Client: The target is a bacterial 3-keto-disaccharide hydrolase domain-containing protein.

Target sequence: MRSRRALTMIASVLMTASATPAWAQDIRLFNGKDLSGWEYFLVDEAAEMEDVWSVEDGILVVQGEPRGYLYTKADFESFRLVVEWRWPETPGNSGVLMRITGEPMMLPNSVEAQLQSGNAGDMYGFQGFKIGGDEERLSEIPRLHGWGLAKIEGNENEPGEWNRYDITVDGDRITLIVNGKKVNEATDCDVRPGRIGLQSEGGVIHFRTVTLTPLEGR

Starting binder: MTEKEKLRERLLRQKANLQLLADFYSFHVDKNKKYGEEPGTPQIIQSLKESIDEYISVIDQIDETIKNL

In silico complex, binder last:
């Protein structure tokens, strides 16, 4: 009786002491080479992925038309996400979708970190994805069953220059940092695993970094 | 299902998705009027309005195509 309990306790301690979580490593969602690990949705179902998304010299090029998004095959719940983007031509619209669930559709059940030129740092929840925050910055979007949380301030570089999001999704809290400055924070957000998406929503946008680091224990 | 029925269903889905985008961009237009002190706000509002008009036009074309199926 005592020897079995002692062996169990020793084995538990040894297992916990020897474990190094592999999930603490960065995951390059965009590998700089191709679109392996991604699926797509386009509003025009006759269009092909290659009409909108291509990889050129380590850069993901998004045409912006037809409207749609790339999304990961894998799900993620709590993480840090680094996204680098630029508007190489005319400023346009895109977004980083997170915790996507359900069947593919425009503005799916998810939370968005906005990429529209001039509005990076705005946050939206769609199709019942709850987000909360400072009530002076929070608005309902009833026709989308959603919420908008306006950024505290902007910090984008000029069009043509690279921008960086550092996004932290930690349980029910989402923090947006643009070019090293915290620009938004949402609270009381829905918590569950879901996919990461990159929108095609008007104008040519480039991405060079899409790297996810799972948060420990989540 | 016939080819006409498949096309009708795809066009109806496309219409529904474009309507969602138009609704969202309409919210953006109103939001930017309230909070727009960022550089380029008038140009962004104009671009959003042009996108809404384009989507309505495509929705109208879809409706006409479906009517003639």
């Amino acid at each position: 009786m005592r020897s079995r309990r002692a062996l169990t306790m020793i084995a538990s301690v040894l297992m916990t002491a020897s474990a190094t979580p592999a999930w603490a490593q960065d995951i390059r969602l965009f590998n700089g080479k191709d679109l392996s690990g991604w699926e797509y949705f386009l509003v025009d179902e006759a269009a092909e992925m290659e009409d909108v998304w291509s990889v050129e010299d380590g850069i993901l090029v998004v045409q912006g038309e037809p409207r749609g998004y790339l999304y990961t095959k894998a799900d993620f719940e709590s993480f840090r996400l680094v996204v680098e983007w630029r508007w190489p031509e005319t400023p346009g619209n895109s977004g980083v979708l997170m915790r996507i669930t359900g069947e593919p559709m425009m503005l799916p059940n998810s939370v968005e970190a906005q990429l529209q030129s001039g509005n990076a740092g705005d946050m939206y929840g769609f199709q019942g994805f709850k987000i909360g925050g400072d009530e002076e910055r929070l608005s309902e979007i009833p026709r989308l069953h959603g919420w908008g949380l306006a950024k505290i301030e902007g910090n984008e570089n000029e069009p043509g220059e690279w921008n960086r999001y550092d996004i932290t999704v930690d349980g029910d809290r989402i923090t947006l940092i643009v070019n090293g400055k915290k620009v938004n924070e949402a609270t009381d957000c829905d918590v569950r695993p879901g996919r990461i998406g990159l929108q095609s929503e008007g104008g040519v946008i480039h991405f060079r970094t899409v790297t996810l680091t799972p948060l420990e224990g989540r | 299902m016939t080819e006409k029925e498949k096309l009708r269903e795809r066009l109806l889905r496309q219409k529904a998705n474009l309507q969602l985008l138009a609704d969202f961009y309409s919210f953006h237009v109103d939001k930017n009027k309230k909070y727009g002190e960022e550089p380029g706000t008038p140009q962004i509002i104009q671009s959003l309005k042009e996108s809404i008009d384009e989507y309505i036009s495509v929705i109208d074309q879809i409706d006409e195509t479906i009517k003639n199926l």

Consultant: The structures and binding effects discussed here may be plausible, but all are computed and none is measured.

Client: What happens on changing the binder's leucine 20 to methionine?

Consultant: Leu20, in the first helix, rests against the target's Leu144. With methionine, predicted affinity is about the same, so the starting binder stays. Met20 also reaches the target's Leu107 and Gln127, but touching more residues brings no evident gain.

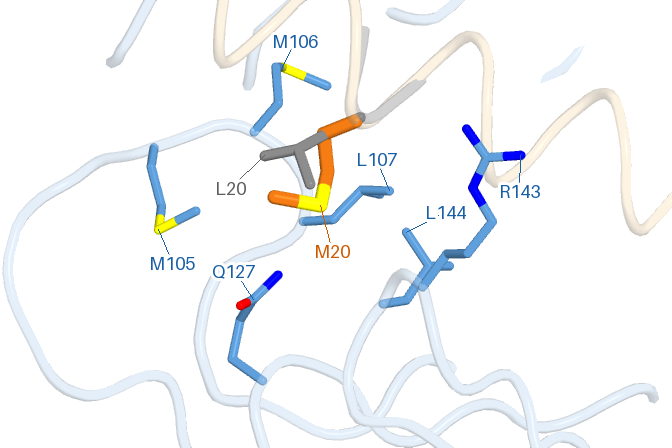
Leucine 20 to methionine, with the old side chain gray, the new one orange and target residues, including Leu107, Gln127 and Leu144, blue. The close-ups each come from a single predicted structure, whose polar contacts are dashed; the description keeps to bonds found in a majority of the models.

Client: And next door, leucine 21 to tyrosine?

Consultant: Leu21 nestles among the target's Arg67, Met106 and Leu107. The modelled interaction gets far weaker, and the change is dropped. The binder cannot be placed reliably, so its new contacts are unknown. A larger ring with a polar tip may not fit where leucine does.

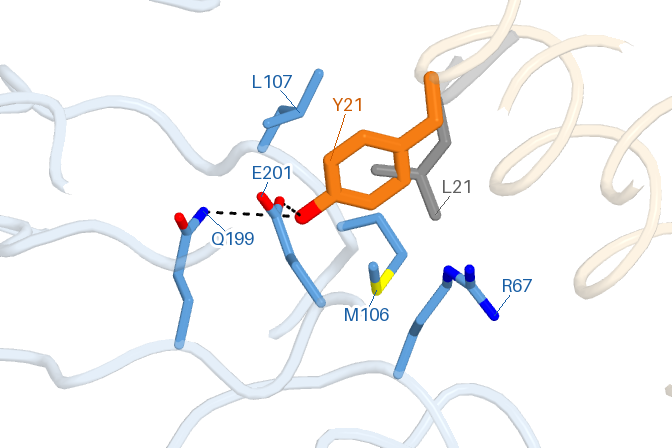
Leucine 21 to tyrosine, with the target's Arg67, Met106 and Leu107.

Client: What about phenylalanine 27 to aspartate?

Consultant: Phe27, farther along the first helix, lies against the target's Tyr124, Ser139 and Ile141. The calculation has no real preference, and phenylalanine stays. Asp27 keeps only the Ile141 contact, which suggests that the ring contributes less than its contacts imply.

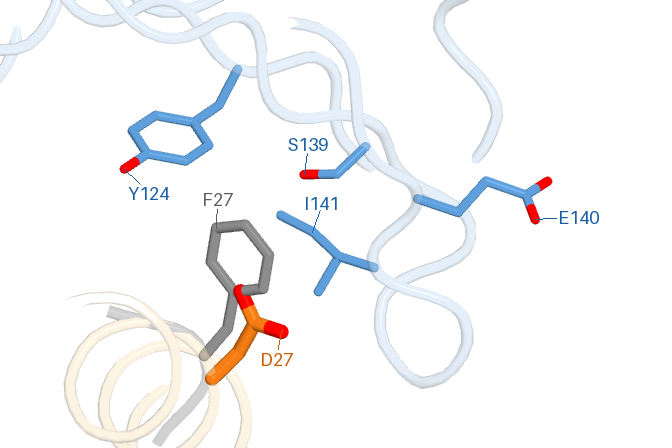
Phenylalanine 27 to aspartate, with the target's Tyr124, Ser139 and Ile141.

Client: How does arginine 13 to lysine fare?

Consultant: Arg13, in the first helix, forms a salt bridge with the target's Glu45. Predicted affinity holds level, and the change is not kept. The shorter lysine remains positive but finds no lasting partner on the target, so that bridge seems dispensable.

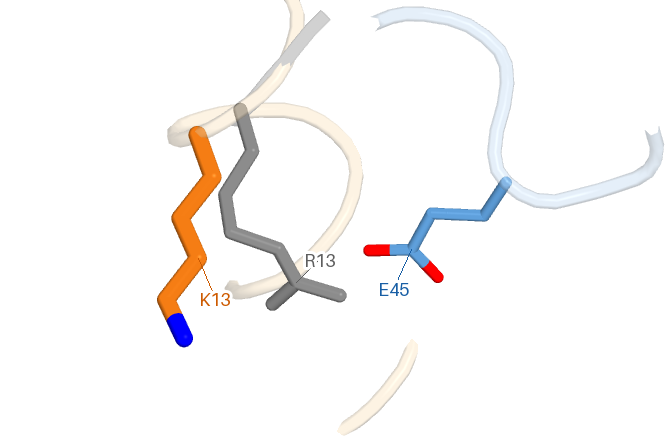
Arginine 13 to lysine, with the target's Glu45.

Client: What does asparagine 17 to methionine do?

Consultant: Asn17, in the first helix, touches the target's Phe41, Val43 and Met106, and hydrogen bonds to the Met106 backbone. This design is less likely to bind, by the model, so asparagine stays. Met17 keeps those neighbors and adds the target's Met105, but loses the hydrogen bond. Extra nonpolar contact probably cannot replace a well-placed amide.

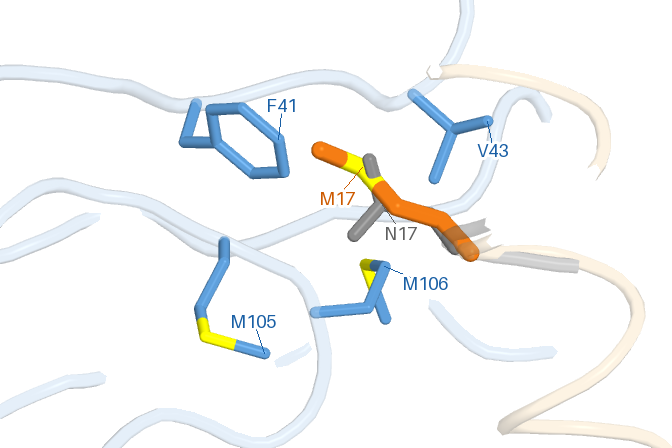
Asparagine 17 to methionine, with the target's Phe41, Val43, Met105 and Met106.

Client: And leucine 18 to valine?

Consultant: Leu18, on the same helix, leans on the target's Val43. The modelled interaction is about as strong as before, and leucine is retained. The shorter valine only grazes Val43, suggesting that close contact here matters little.

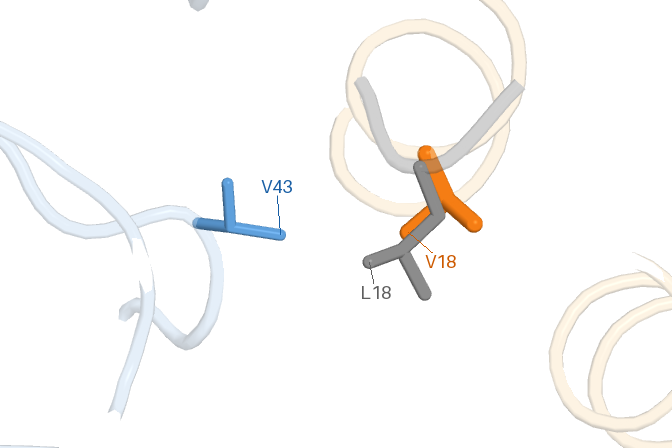
Leucine 18 to valine, with the target's Val43.

Client: In the second helix, what about tyrosine 55 to phenylalanine?

Consultant: Tyr55 lies against the target's Arg67 and hydrogen bonds to it. The modelled interface improves greatly, making this the best design so far. Phe55 keeps the ring contact without the hydroxyl or its bond.

Elsewhere, the binder's Asn32 gains hydrogen bonds to the target's Gln116 and Asn119, and its Lys31 comes near the target's Lys151. Binder Phe27 loses contact with target Ser139, and binder His28 loses its bond to target Tyr124. Perhaps the hydroxyl is costly to bury, or removing it lets the helices settle better, but the contacts alone do not explain so large a gain.

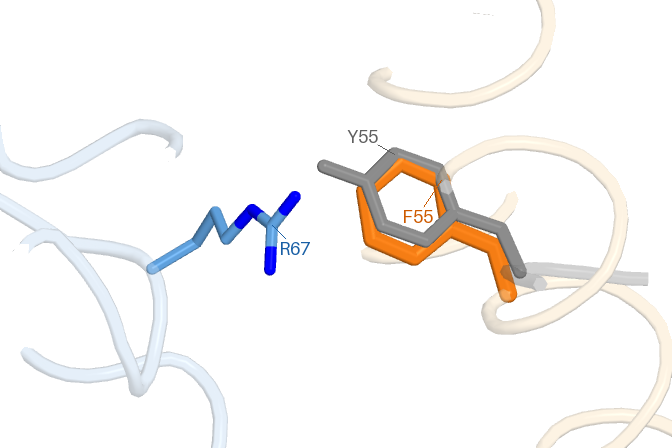
Tyrosine 55 to phenylalanine, with the target's Arg67.

Client: With Phe55 carried forward, what comes of lysine 31 to phenylalanine?

Consultant: Lys31, in the first helix, has a salt bridge to the target's Asp122 but sits near its positive Lys151. Predicted affinity is higher, and this becomes the best design so far. Phe31 fits against the target's Asp122, Tyr124, Ser139, Gly148, Leu149 and Ala150. Covering that patch and removing the repulsion probably outweigh the lost bridge.

Among other shifts, binder Phe24 reaches target Ile141, the binder's Phe27 and His28 recover the interactions just lost, and its Asn32 gives up the bond to target Gln116.

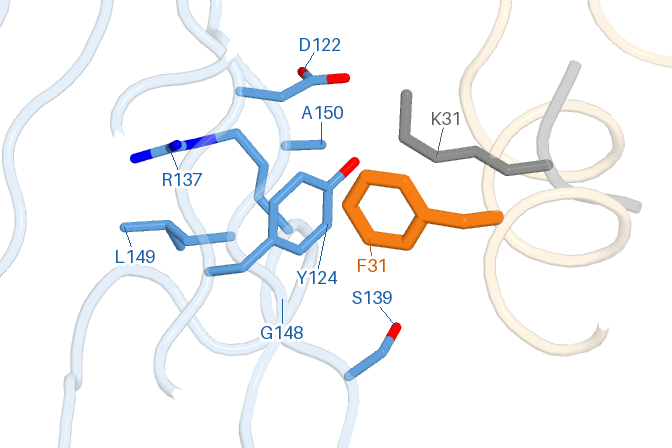
Lysine 31 to phenylalanine, with the target's Asp122, Tyr124, Ser139, Gly148, Leu149 and Ala150.

Client: Keeping both phenylalanines, what about aspartate 23 to glutamine?

Consultant: Asp23, in the first helix, touches the target's Arg143 and forms a salt bridge with it. The change is neither favored nor disfavored by the calculation, and is not adopted. Neutral Gln23 still rests on Arg143, so the charge pairing appears unnecessary.

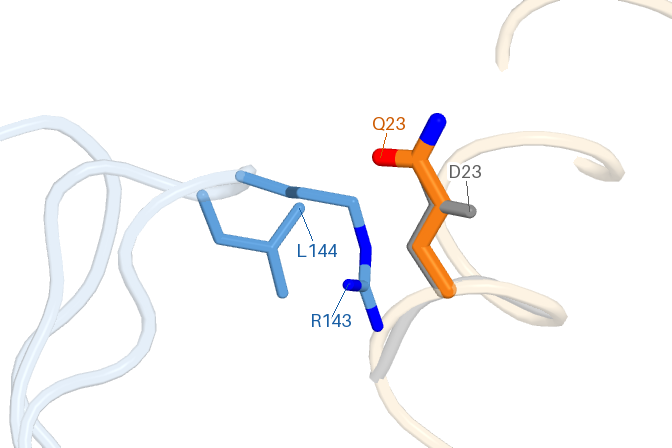
Aspartate 23 to glutamine, with the target's Arg143 and Leu144.

Client: How about histidine 28 to arginine?

Consultant: In the best design so far, His28 hydrogen bonds from the first helix to the target's Gln116 and Tyr124. Predicted affinity hardly moves, so histidine stays. Arg28 keeps only the Gln116 bond, which suggests that the one to Tyr124 can be spared.

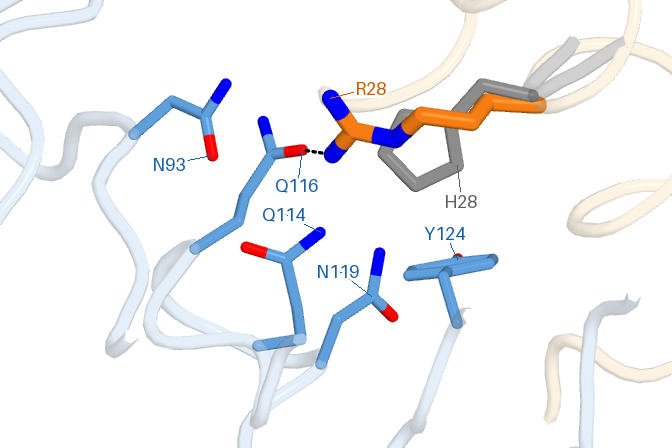
Histidine 28 to arginine, with the target's Gln116, Asn119 and Tyr124.

Client: What happens with aspartate 23 to arginine?

Consultant: This reverses the charge that pairs with the target's Arg143. The modelled interface deteriorates sharply, and the change is rejected. Arg23 instead touches the target's Asn119 and forms a salt bridge with its Asp122, implying a shifted binder. The binder's Leu20, Phe31 and Tyr35 lose contact with the target's Leu144, Asp122 and Glu136, respectively. Since glutamine is tolerated, the likely cause is repulsion from Arg143, perhaps with crowding.

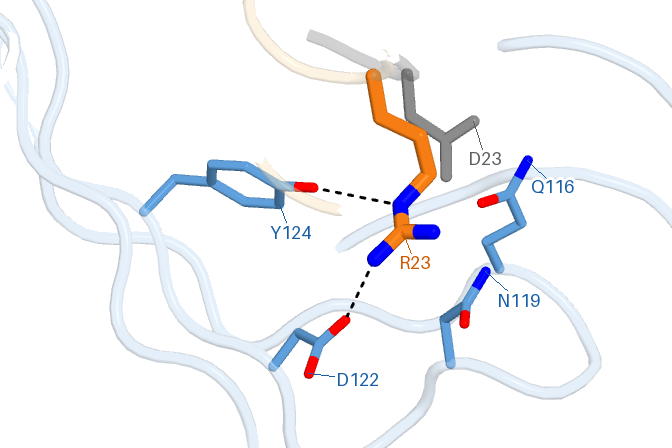
Aspartate 23 to arginine, with the old binder laid onto the new pose beside the target's Gln116, Asn119, Asp122 and Tyr124.

Client: And arginine 13 to lysine, now alongside Phe31 and Phe55?

Consultant: Arg13 still pairs with the target's Glu45. By the model, this design is about as likely to bind, and arginine remains. This time Lys13 preserves the salt bridge. Similar outcomes with and without it point to a minor role.

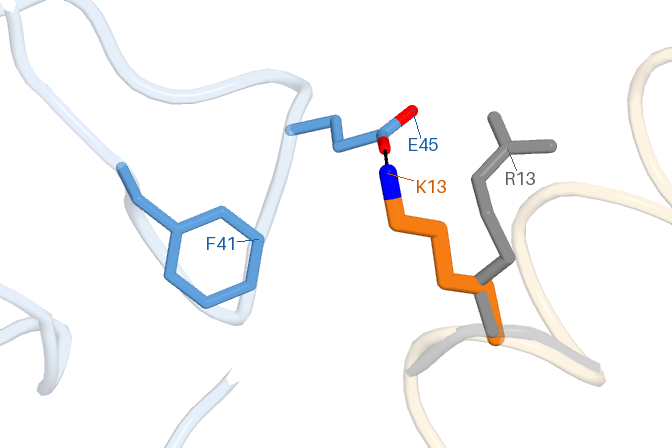
Arginine 13 to lysine, with the target's Phe41 and Glu45.

Client: What about aspartate 23 to alanine?

Consultant: That removes the carboxylate facing the target's Arg143. The modelled interaction is essentially unchanged in strength, and the best design so far stands. Ala23 still touches Arg143, so even a small, uncharged side chain seems sufficient.

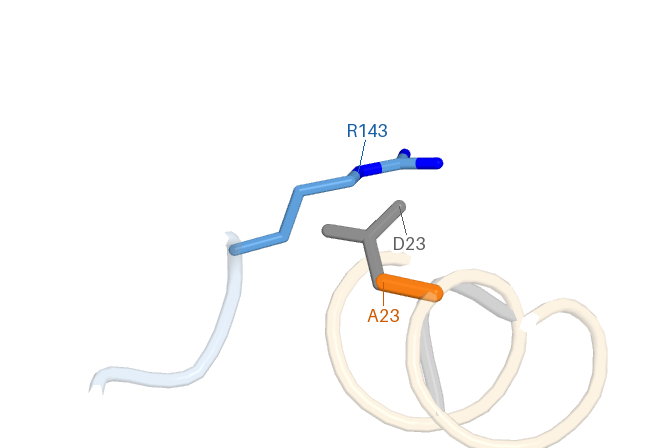
Aspartate 23 to alanine, with the target's Arg143.

Client: And aspartate 23 to glutamate?

Consultant: This lengthens the acidic partner of the target's Arg143 by one carbon. Predicted affinity is much the same, so aspartate stays. Glu23 keeps both the contact and the salt bridge. The binder's His28 and Ile44 now rest against the target's Gln116, and His28 bonds to the target's Asn119, with no apparent benefit.

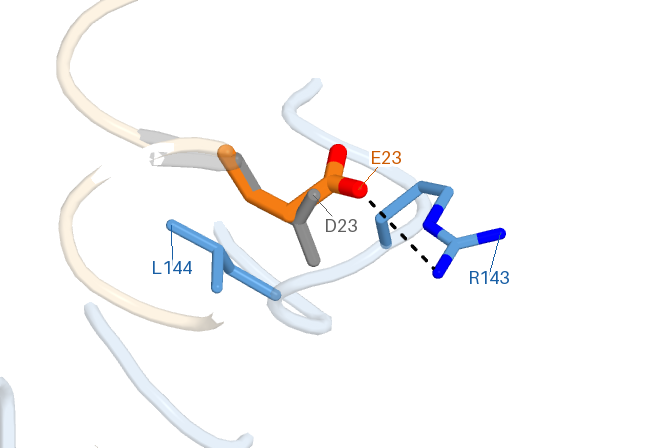
Aspartate 23 to glutamate, with the target's Arg143 and Leu144.

Client: What does glutamate 38 to asparagine do?

Consultant: Glu38, in a binder loop, only brushes the target's Gly118, Lys151 and Gly154. The modelled interface is no better or worse to speak of, and the change is left out. Asn38 hydrogen bonds to the Gly118 backbone, but at the rim such a bond may merely replace one to water.

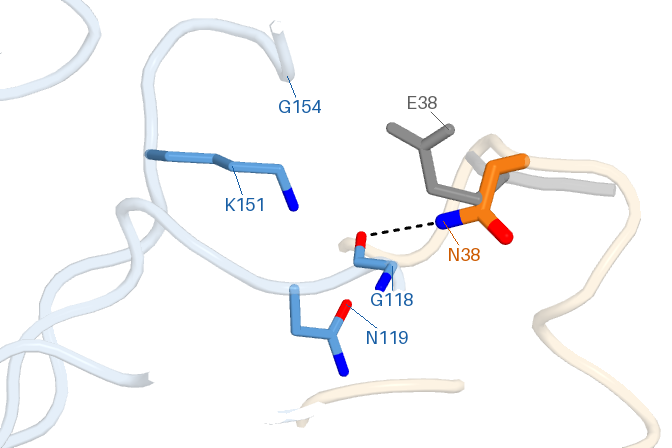
Glutamate 38 to asparagine, with the target's Gly118, Asn119, Lys151 and Gly154.

Client: Which design ranks best overall?

Consultant: The one combining tyrosine 55 to phenylalanine with lysine 31 to phenylalanine. Its predicted affinity is far higher than the starting binder's, and its interface is modelled with confidence.

Its sequence: MTEKEKLRERLLRQKANLQLLADFYSFHVDFNKKYGEEPGTPQIIQSLKESIDEFISVIDQIDETIKNL

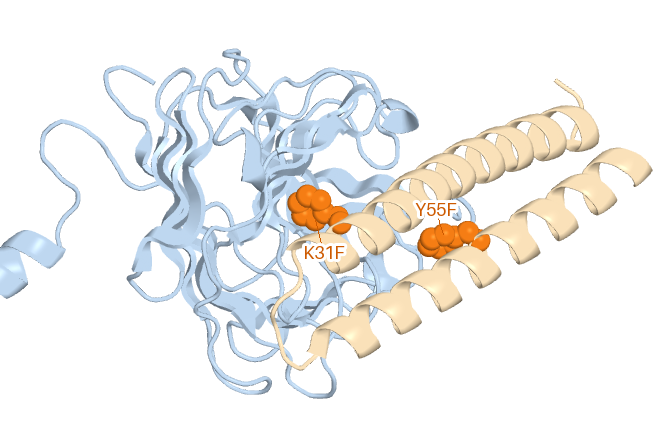
The whole final complex, with the target pale blue, the binder pale orange and the changed side chains, Phe31 and Phe55, as orange spheres.

Client: So what does this target want from a binder?

Consultant: The predictions favor a largely nonpolar face on the first helix, supported by well-placed polar groups. That means leucine at 21 against the target's Arg67, Met106 and Leu107, asparagine at 17 bonding to the Met106 backbone, and phenylalanine at 31 on the target's patch around Tyr124 and Ala150. On the second helix, they strongly prefer phenylalanine to tyrosine at 55, beside Arg67. The binder's Phe24 also lies in a broad nonpolar patch, though no change tests its importance.

The calculation tolerates the substitutions tried at binder positions 13, 18, 20, 27, 28 and 38, and accepts acidic or neutral residues at 23. It disfavors methionine at 17 and, much more strongly, tyrosine at 21 or arginine at 23, the position facing the target's Arg143.